# Minibinder design against FepC

The target is the ferric enterobactin transport ATP-binding protein FepC from Paenibacillus sp. UNCCL117.

Target sequence: MALAQQTDILLLDEPTTYLDISYQIEILDLLTDLNRRRGTTIVMVLHDINLSARYADYIFALRKGKLIAQGSPDQVITSELIDTVFGLDCQVIKDPVSHSPFIIPKGRHYVNA

Starting binder: QSSSDYEFYYINQFAKPEDIKRLIDAESPEEFRRIAREIEEKYKGEVPRRRPRVDMEELGEFAARKLGFEEPKFVVFLIQ

A model of the two together, with the target as the first chain:
Amino acid sequence: MALAQQTDILLLDEPTTYLDISYQIEILDLLTDLNRRRGTTIVMVLHDINLSARYADYIFALRKGKLIAQGSPDQVITSELIDTVFGLDCQVIKDPVSHSPFIIPKGRHYVNA
Amino acid sequence: QSSSDYEFYYINQFAKPEDIKRLIDAESPEEFRRIAREIEEKYKGEVPRRRPRVDMEELGEFAARKLGFEEPKFVVFLIQ
């Protein structure tokens, strides 16, 4: 039926900003439940690169309104792309929990490296 | 499908876990859509204390054109 063809899409603008980490994970887990169990499409803006890599099926990376890269987390979250988009020198590892890409910023200062 | 086959629900930055749980527990597509509209309306008057970052409907439409959404997706925009 025509109504059965309608795709319901949730739009969220940084729903985790200003929240403690446990609350952030709770919201993202619940949105994942919507996506996986109910078949709802989620479209959101996130700033946290590691949360984006952990939860997204597909990422659009924009800088100054321009599309720089798109694809799966594995395709987008690379040290080269993060340097290009965010100006951040980093190492990318495999998250031991989620097995998604995880960035470690290099910075200039750390204790007893 | 055409753009009229997509329905966007702007849950904004203030959605709570209980709002999302209501959507998860919906018993029919019609109930799901009713709840989504209630949540959207609940936060419609909320004004963020920080600058608006993007037009979420434009991003949703952009993603729909690029991906088609024939399969459910969890899509993230990383914006600098």
């Amino acid at each position: 039926m025509a109504l059965a063809q309608q795709t319901d899409i949730l739009l969220l603008d940084e729903p985790t900003t200003y929240l403690d980490i446990s609350y952030q994970i709770e919201i993202l887990d619940l949105l994942t439940d919507l996506n996986r169990r109910r078949g709802t499409t989620i479209v959101m803006v996130l700033h946290d690169i590691n949360l984006s890599a952990r939860y997204a099926d597909y990422i659009f990376a924009l800088r100054k309104g321009k599309l720089i890269a798109q694809g799966s987390p594995d395709q987008v979250i690379t040290s080269e792309l993060i340097d290009t988009v965010f100006g951040l020198d980093c190492q990318v590892i495999k998250d031991p929990v989620s097995h998604s890409p995880f960035i470690i910023p290099k910075g200039r200062h750390y204790v007893n490296a | 499908q055409s753009s009229s086959d997509y329905e966007f629900y702007y849950i904004n930055q203030f959605a709570k876990p209980e709002d999302i749980k209501r959507l998860i527990d919906a018993e029919s597509p019609e109930e799901f859509r009713r709840i989504a509209r209630e949540i959207e309306e609940k936060y419609k008057g909320e004004v963020p204390r920080r600058r608006p970052r993007v037009d979420m409907e434009e991003l949703g439409e952009f993603a729909a054109r690029k991906l088609g959404f024939e399969e459910p997706k969890f899509v993230v925009f990383l914006i600098q």

All structures and outcomes here are computed predictions, with no experimental confirmation.

## The binder's two strands

The first candidate changes binder Phe8 to Lys, Arg53 to Gln and Phe74 to Gly. In the starting design, the initial reference, Phe8 rests on target Ile9 and Leu11, Arg53 has no steady contact, and Phe74 nestles among target Leu31, Ile42, Met44 and Tyr55. Predicted binding is severely impaired. Gly74 keeps its backbone hydrogen bonds but loses all the packing, while Lys8 puts a charge against the same nonpolar pair. Either could account for the drop.

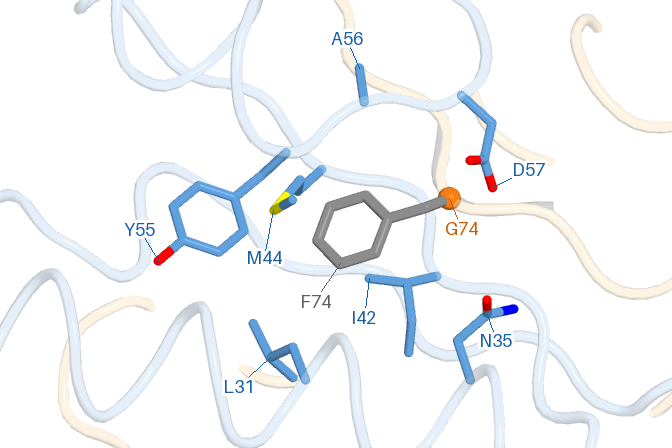
Phe74 (gray) to Gly (orange), with target residues including Leu31, Ile42, Met44 and Tyr55 in blue. Only one of the repeated predictions is pictured each time, with dashes for its possible hydrogen bonds; the discussion ignores those that don't recur across predictions.

Next come Glu7 to Asn, Tyr9 to Phe and Glu57 to Phe. On the first strand, Glu7 touches target Gln6 and Tyr9 touches target Asp8 and Leu10; Glu57, in the third helix, grazes target Leu11. The target is predicted to find this candidate a tighter partner, and it becomes the reference. Asn7 hydrogen-bonds to target Asp8, Phe9 keeps the tyrosine's contacts, and Phe57 settles against target Leu11. Shedding two acidic groups and adding nonpolar contact may both help.

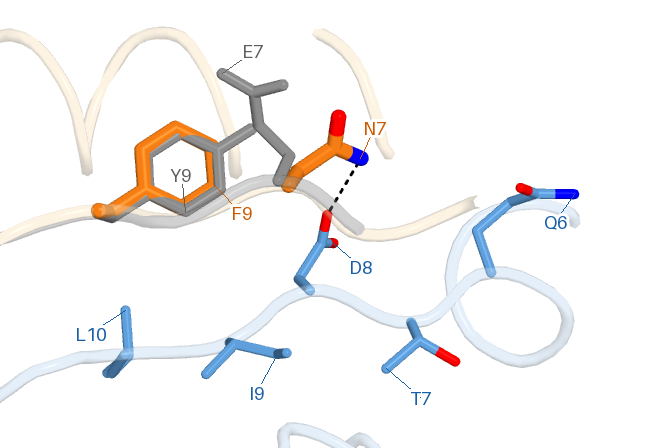
Tyr9 to Phe and Glu7 to Asn, beside target Gln6 through Leu10.

Asn7 to Asp and Phe9 to His alter the residues bonding to target Asp8 and covering target Leu10, respectively. With both adopted, the binder is expected to bind as before, so the reference stays. Asp7 brings a like charge near target Asp8, but His9 takes over hydrogen bonding to it, possibly compensating.

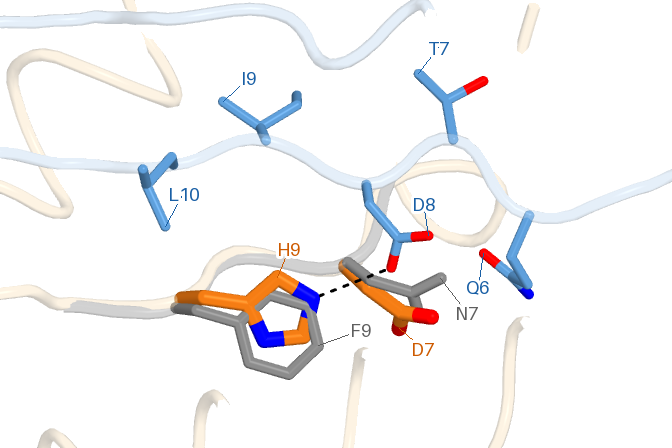
Phe9 to His and Asn7 to Asp, beside target Gln6, Asp8 and Leu10.

## The third helix, second strand and loops

Val54 to Ala changes a binder loop residue with no lasting contact, and Lys66 to Arg changes a helix residue lying on target Phe60. This form is modelled on a par with the reference and is not kept. Arg66 lies on the same ring, suggesting that either long side chain serves.

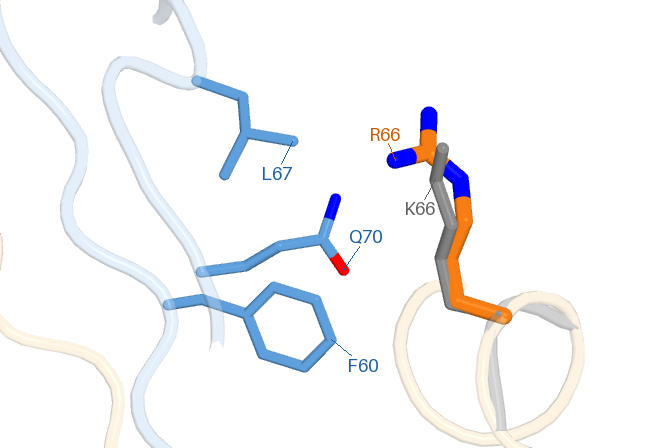
Lys66 to Arg, with target Phe60, Leu67 and Gln70.

The next candidate pairs Ile11 to Leu with Phe74 to Ile. Ile11 touches target Leu12, while Phe74 reaches target Leu31, Ile42, Met44 and Tyr55. Once both are made, the predicted interaction is strengthened, giving a new reference. Leu11 spans target Leu10 and Leu12, and binder Asn12 gains a backbone hydrogen bond with target Asp13. Ile74 sits against target Thr32, Asn35 and Ala56. Longer strand pairing may contribute, though neither mutation is tested alone.

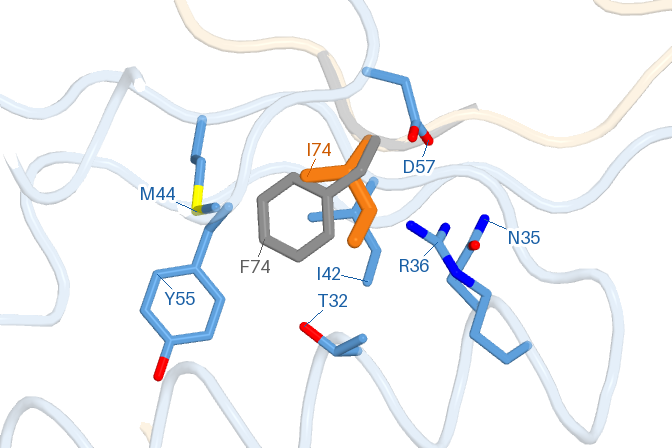
Phe74 to Ile, with target Thr32, Asn35, Ile42 and Tyr55.

Gln13 to Arg and Lys66 to Glu replace residues touching target Tyr18 and Phe60, respectively. Binding-wise, the variant is predicted to be unchanged, and the reference stands. Arg13 trades the tyrosine contact for a salt bridge with target Asp13. Glu66 still meets target Phe60, so charge seems unimportant there.

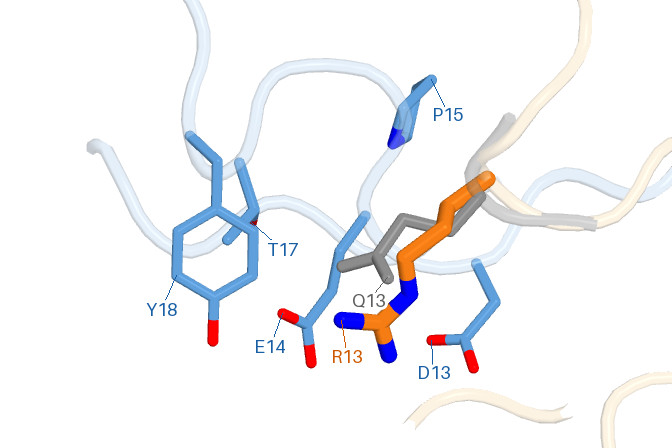
Gln13 to Arg, near target Asp13, Glu14 and Tyr18.

## The ends of the first strand and the helices

Asp5 to Asn is combined with Lys66 to Glu. Asp5 pairs with the backbone of target Thr7, and Lys66 leans on target Phe60. The target is expected to find this an unchanged partner, and neither mutation is retained. Both contacts persist, and Asn5 also touches target Gln6. Backbone pairing probably cares little whether this side chain is an acid or an amide.

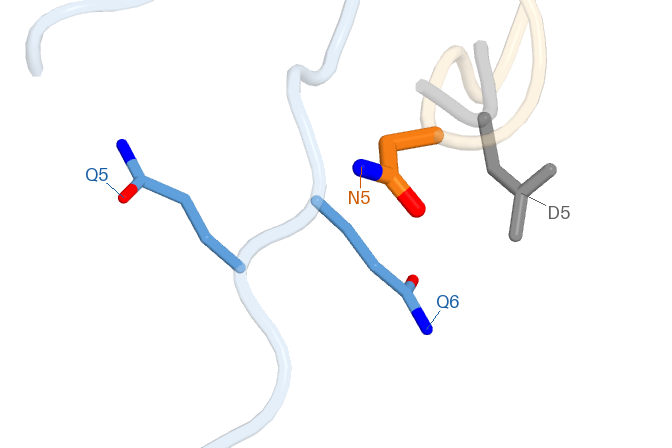
Asp5 to Asn, beside target Gln5 and Gln6.

Another candidate joins Asp5 to Asn with Gln13 to Arg and Lys21 to Arg, whose original residues contact target Thr7, Tyr18 and Leu30, respectively. The modelled binder holds the target as before, leaving the reference in place. Arg13 forms a salt bridge with target Glu14, and Arg21 forms one with target Glu26. Such pairs may only just repay the cost of displacing water.

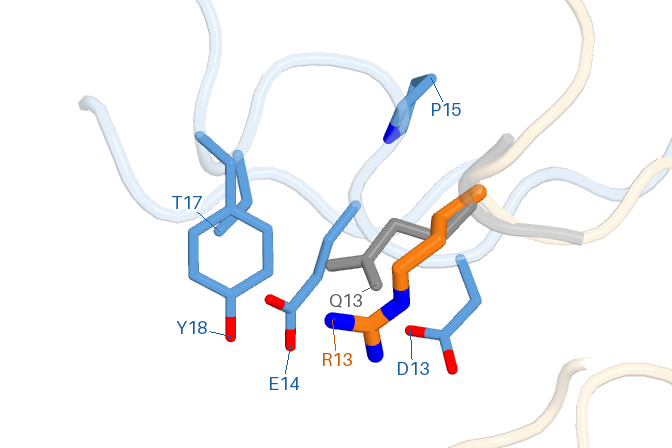
Gln13 to Arg, with target Asp13, Glu14, Pro15 and Tyr18.

The third helix receives Phe57 to Trp, Leu59 to Ile and Ala63 to Val. Phe57 rests on target Leu11, Leu59 grazes target Val45, and Ala63 brushes target Val43 and Phe60. In the prediction this form performs level with the reference and is set aside. Val63 meets target Val43 more fully while Trp57 loses steady contact, perhaps an even trade.

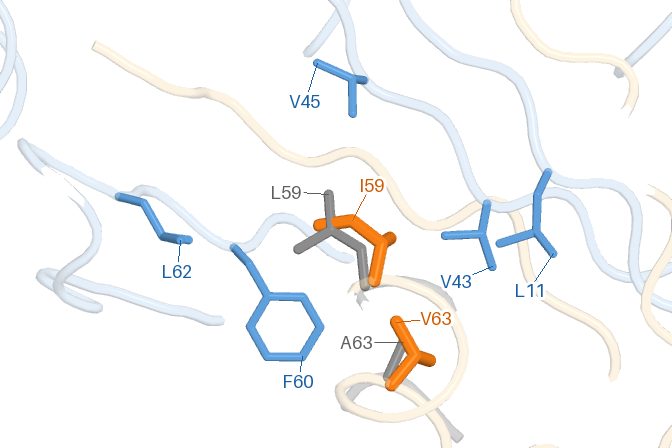
Ala63 to Val and Leu59 to Ile, with target Leu11, Val43, Val45 and Phe60.

## Side chains along the paired strands

Phe8 to Lys, Phe9 to Met and Leu11 to Tyr come together. Binder Phe8 covers target Ile9 and Leu11, while binder Phe9 and Leu11 share target Leu10 on the strand's opposite face. With these mutations, the computed interaction is undermined. The strand slips by one residue: Lys8 takes the backbone bonds to target Thr7 and Ile9, Met9 inherits the partners of Phe8, and Tyr11 meets target Leu11 and Asp13. Pairing at binder positions 9, 11 and 12 disappears, suggesting that the original side chains help set the register.

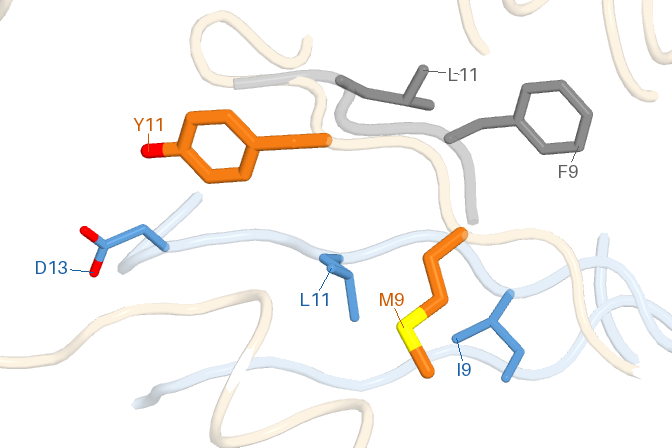
Phe9 to Met and Leu11 to Tyr, with the old binder laid onto the new pose beside target Ile9, Leu11 and Asp13.

The following candidate carries Phe9 to Thr, Arg50 to Gly and Ile74 to Gln. Phe9 touches target Asp8 and Leu10, Arg50 hydrogen-bonds to target Tyr18, and Ile74 contacts target Thr32, Asn35 and Ala56. Predicted binding is impaired. Thr9 no longer covers target Asp8, and Gly50 loses target Tyr18. Gln74 adds hydrogen bonds to target Thr32 and Tyr55, apparently too little to offset the packing lost across these sites.

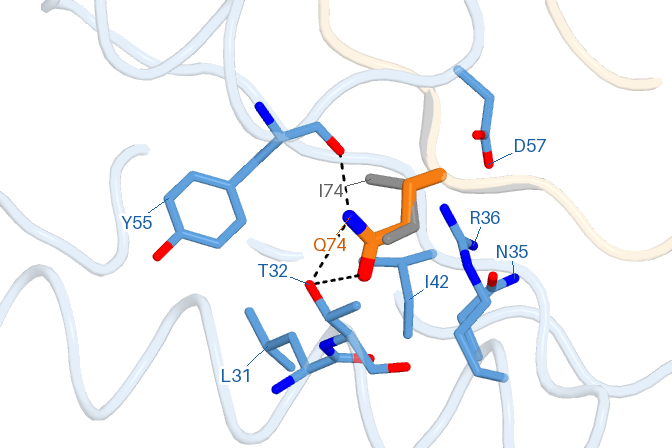
Ile74 to Gln, among target Thr32, Asn35, Ile42 and Tyr55.

Arg33 to Ala accompanies Phe77 to Asn and Leu78 to Thr. Arg33 forms a salt bridge with target Asp8, Phe77 lies across target Val43, Phe60 and Leu62, and Leu78 touches target Ser52 and Ile59. The target is predicted to find this a looser partner. Backbone pairing survives and Thr78 hydrogen-bonds to target Ser52, but the salt bridge goes, as does these residues' packing against target Val43, Ile59 and Phe60. Small polar groups probably suit this nonpolar surface poorly, though Ala33 may share the blame.

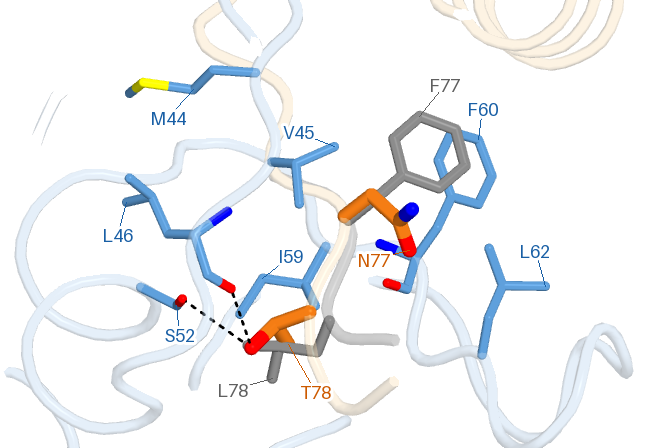
Leu78 to Thr and Phe77 to Asn, with target Leu46, Ser52, Ile59, Phe60 and Leu62.

## Helix contacts and the interface rim

Pro17 to Val and Leu23 to Arg, in the first helix, are tried with Leu59 to Phe. Pro17 meets target Glu26, Ile27 and Leu30, Leu23 touches target Leu34, and Leu59 skims target Val45. This binder is expected to bind far more loosely. Val17 keeps the proline's partners, Arg23 moves to target Leu10, and Phe59 presses on target Val45, while binder Phe9 and Ile20 lose target Leu10 and Leu31, respectively. A charge among leucines is a plausible cause, as are the added bulk and the loss of proline's rigidity.

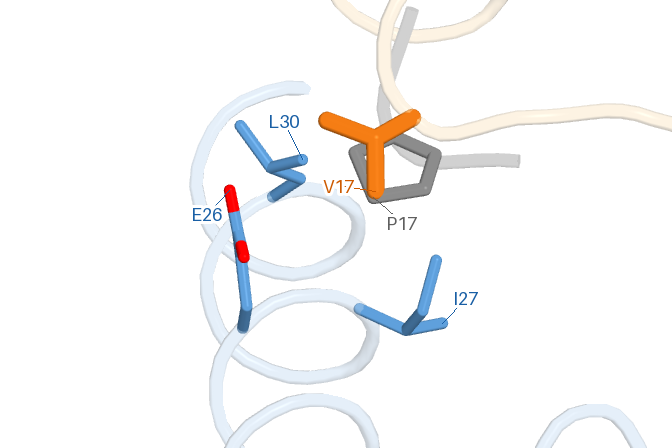
Pro17 to Val, against target Glu26, Ile27 and Leu30.

Asp5 to Asn and Lys21 to Arg now appear as a pair, replacing residues that contact target Thr7 and Leu30. This form is modelled on a par with the reference, which stays. Asn5 extends backbone pairing to target Gln5 and Arg21 bridges to target Glu26; the contacts do not explain the lack of gain.

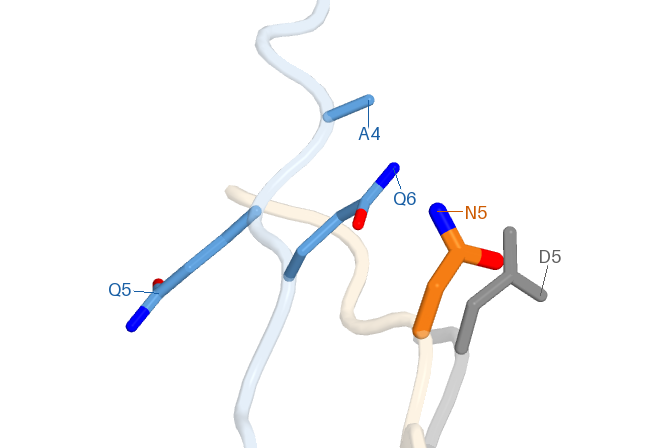
Asp5 to Asn, with target Ala4, Gln5 and Gln6.

Next are Asp25 to Tyr, Lys66 to Leu and Ile74 to His. Asp25 just reaches target Arg38, Lys66 rests on target Phe60, and Ile74 touches target Thr32, Asn35 and Ala56. Once these are made, the predicted interaction is weakened. Tyr25 finds no stable partner, and Leu66 stays on target Phe60. His74 reaches target Leu31, Ile42 and Met44 and bonds to the backbone of target Tyr55. Since position 66 tolerates other changes, burying the polar histidine is a likely, though unisolated, cost.

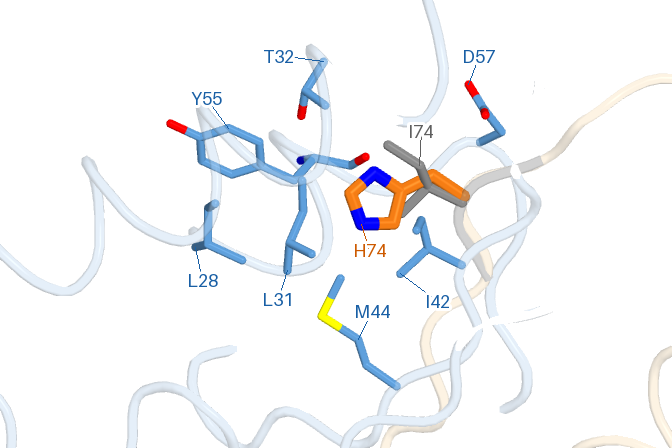
Ile74 to His, among target Leu31, Ile42, Met44 and Tyr55.

Asp5 to Asn and Gln13 to Arg revisit the residues contacting target Thr7 and Tyr18. Computed binding is unchanged, and neither is kept. Asn5 pairs with target Gln5 and Thr7, while Arg13 only brushes the target loop around Glu14. Its partners vary between candidates, suggesting that it has no settled site.

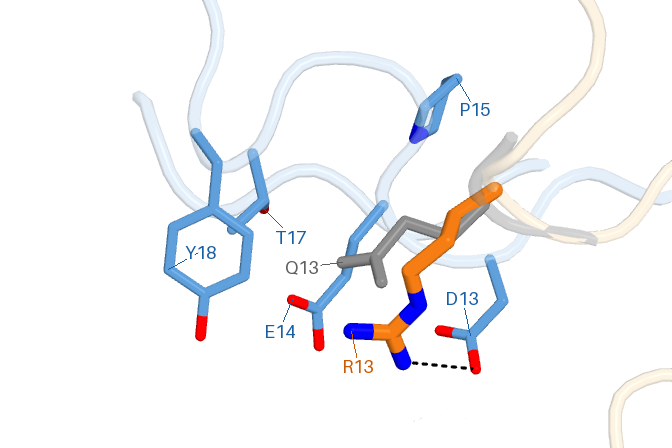
Gln13 to Arg, beside target Asp13, Glu14, Pro15 and Tyr18.

## The whole interface

The best design by predicted binding carries Glu7 to Asn, Tyr9 to Phe, Ile11 to Leu, Glu57 to Phe and Phe74 to Ile, and its interface is modelled with confidence.

Final binder: QSSSDYNFFYLNQFAKPEDIKRLIDAESPEEFRRIAREIEEKYKGEVPRRRPRVDMFELGEFAARKLGFEEPKIVVFLIQ

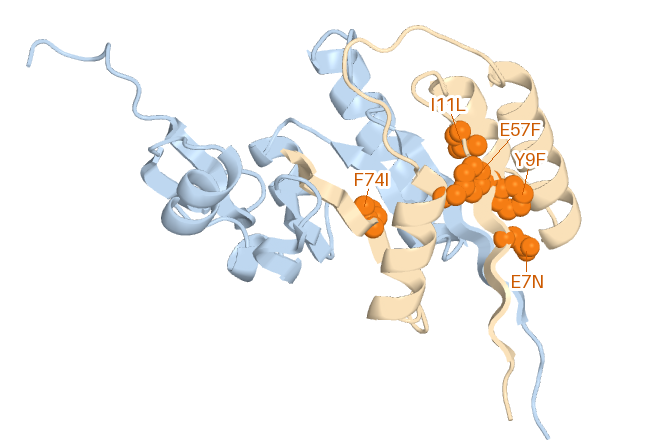
The final complex, with the target pale blue, the binder pale orange and side chains that differ from the start as orange spheres.

The predictions favor a binder that pairs one strand with target Thr7 through Asp13 and slots another between the target strands bearing Ile42 and Phe60. Side-chain preferences are inferred from combined mutations. Along the binder's first strand, they point to neutral Asn at 7, Phe at 8, an aromatic ring at 9 and Leu at 11. The second strand does best with hydrophobic residues: Ile74, Phe77 and Leu78. In the helices, Pro17, Leu23 and an aliphatic residue at 59 are worth preserving.

Binder positions 5, 13, 21 and 66 tolerate the substitutions tried, and extra salt bridges at the rim bring no predicted gain. The changes to avoid are glycine or polar residues at 74, small polar residues at 77 and 78, charges at the nonpolar sites 8 and 23, and mutations that shift the first strand's register.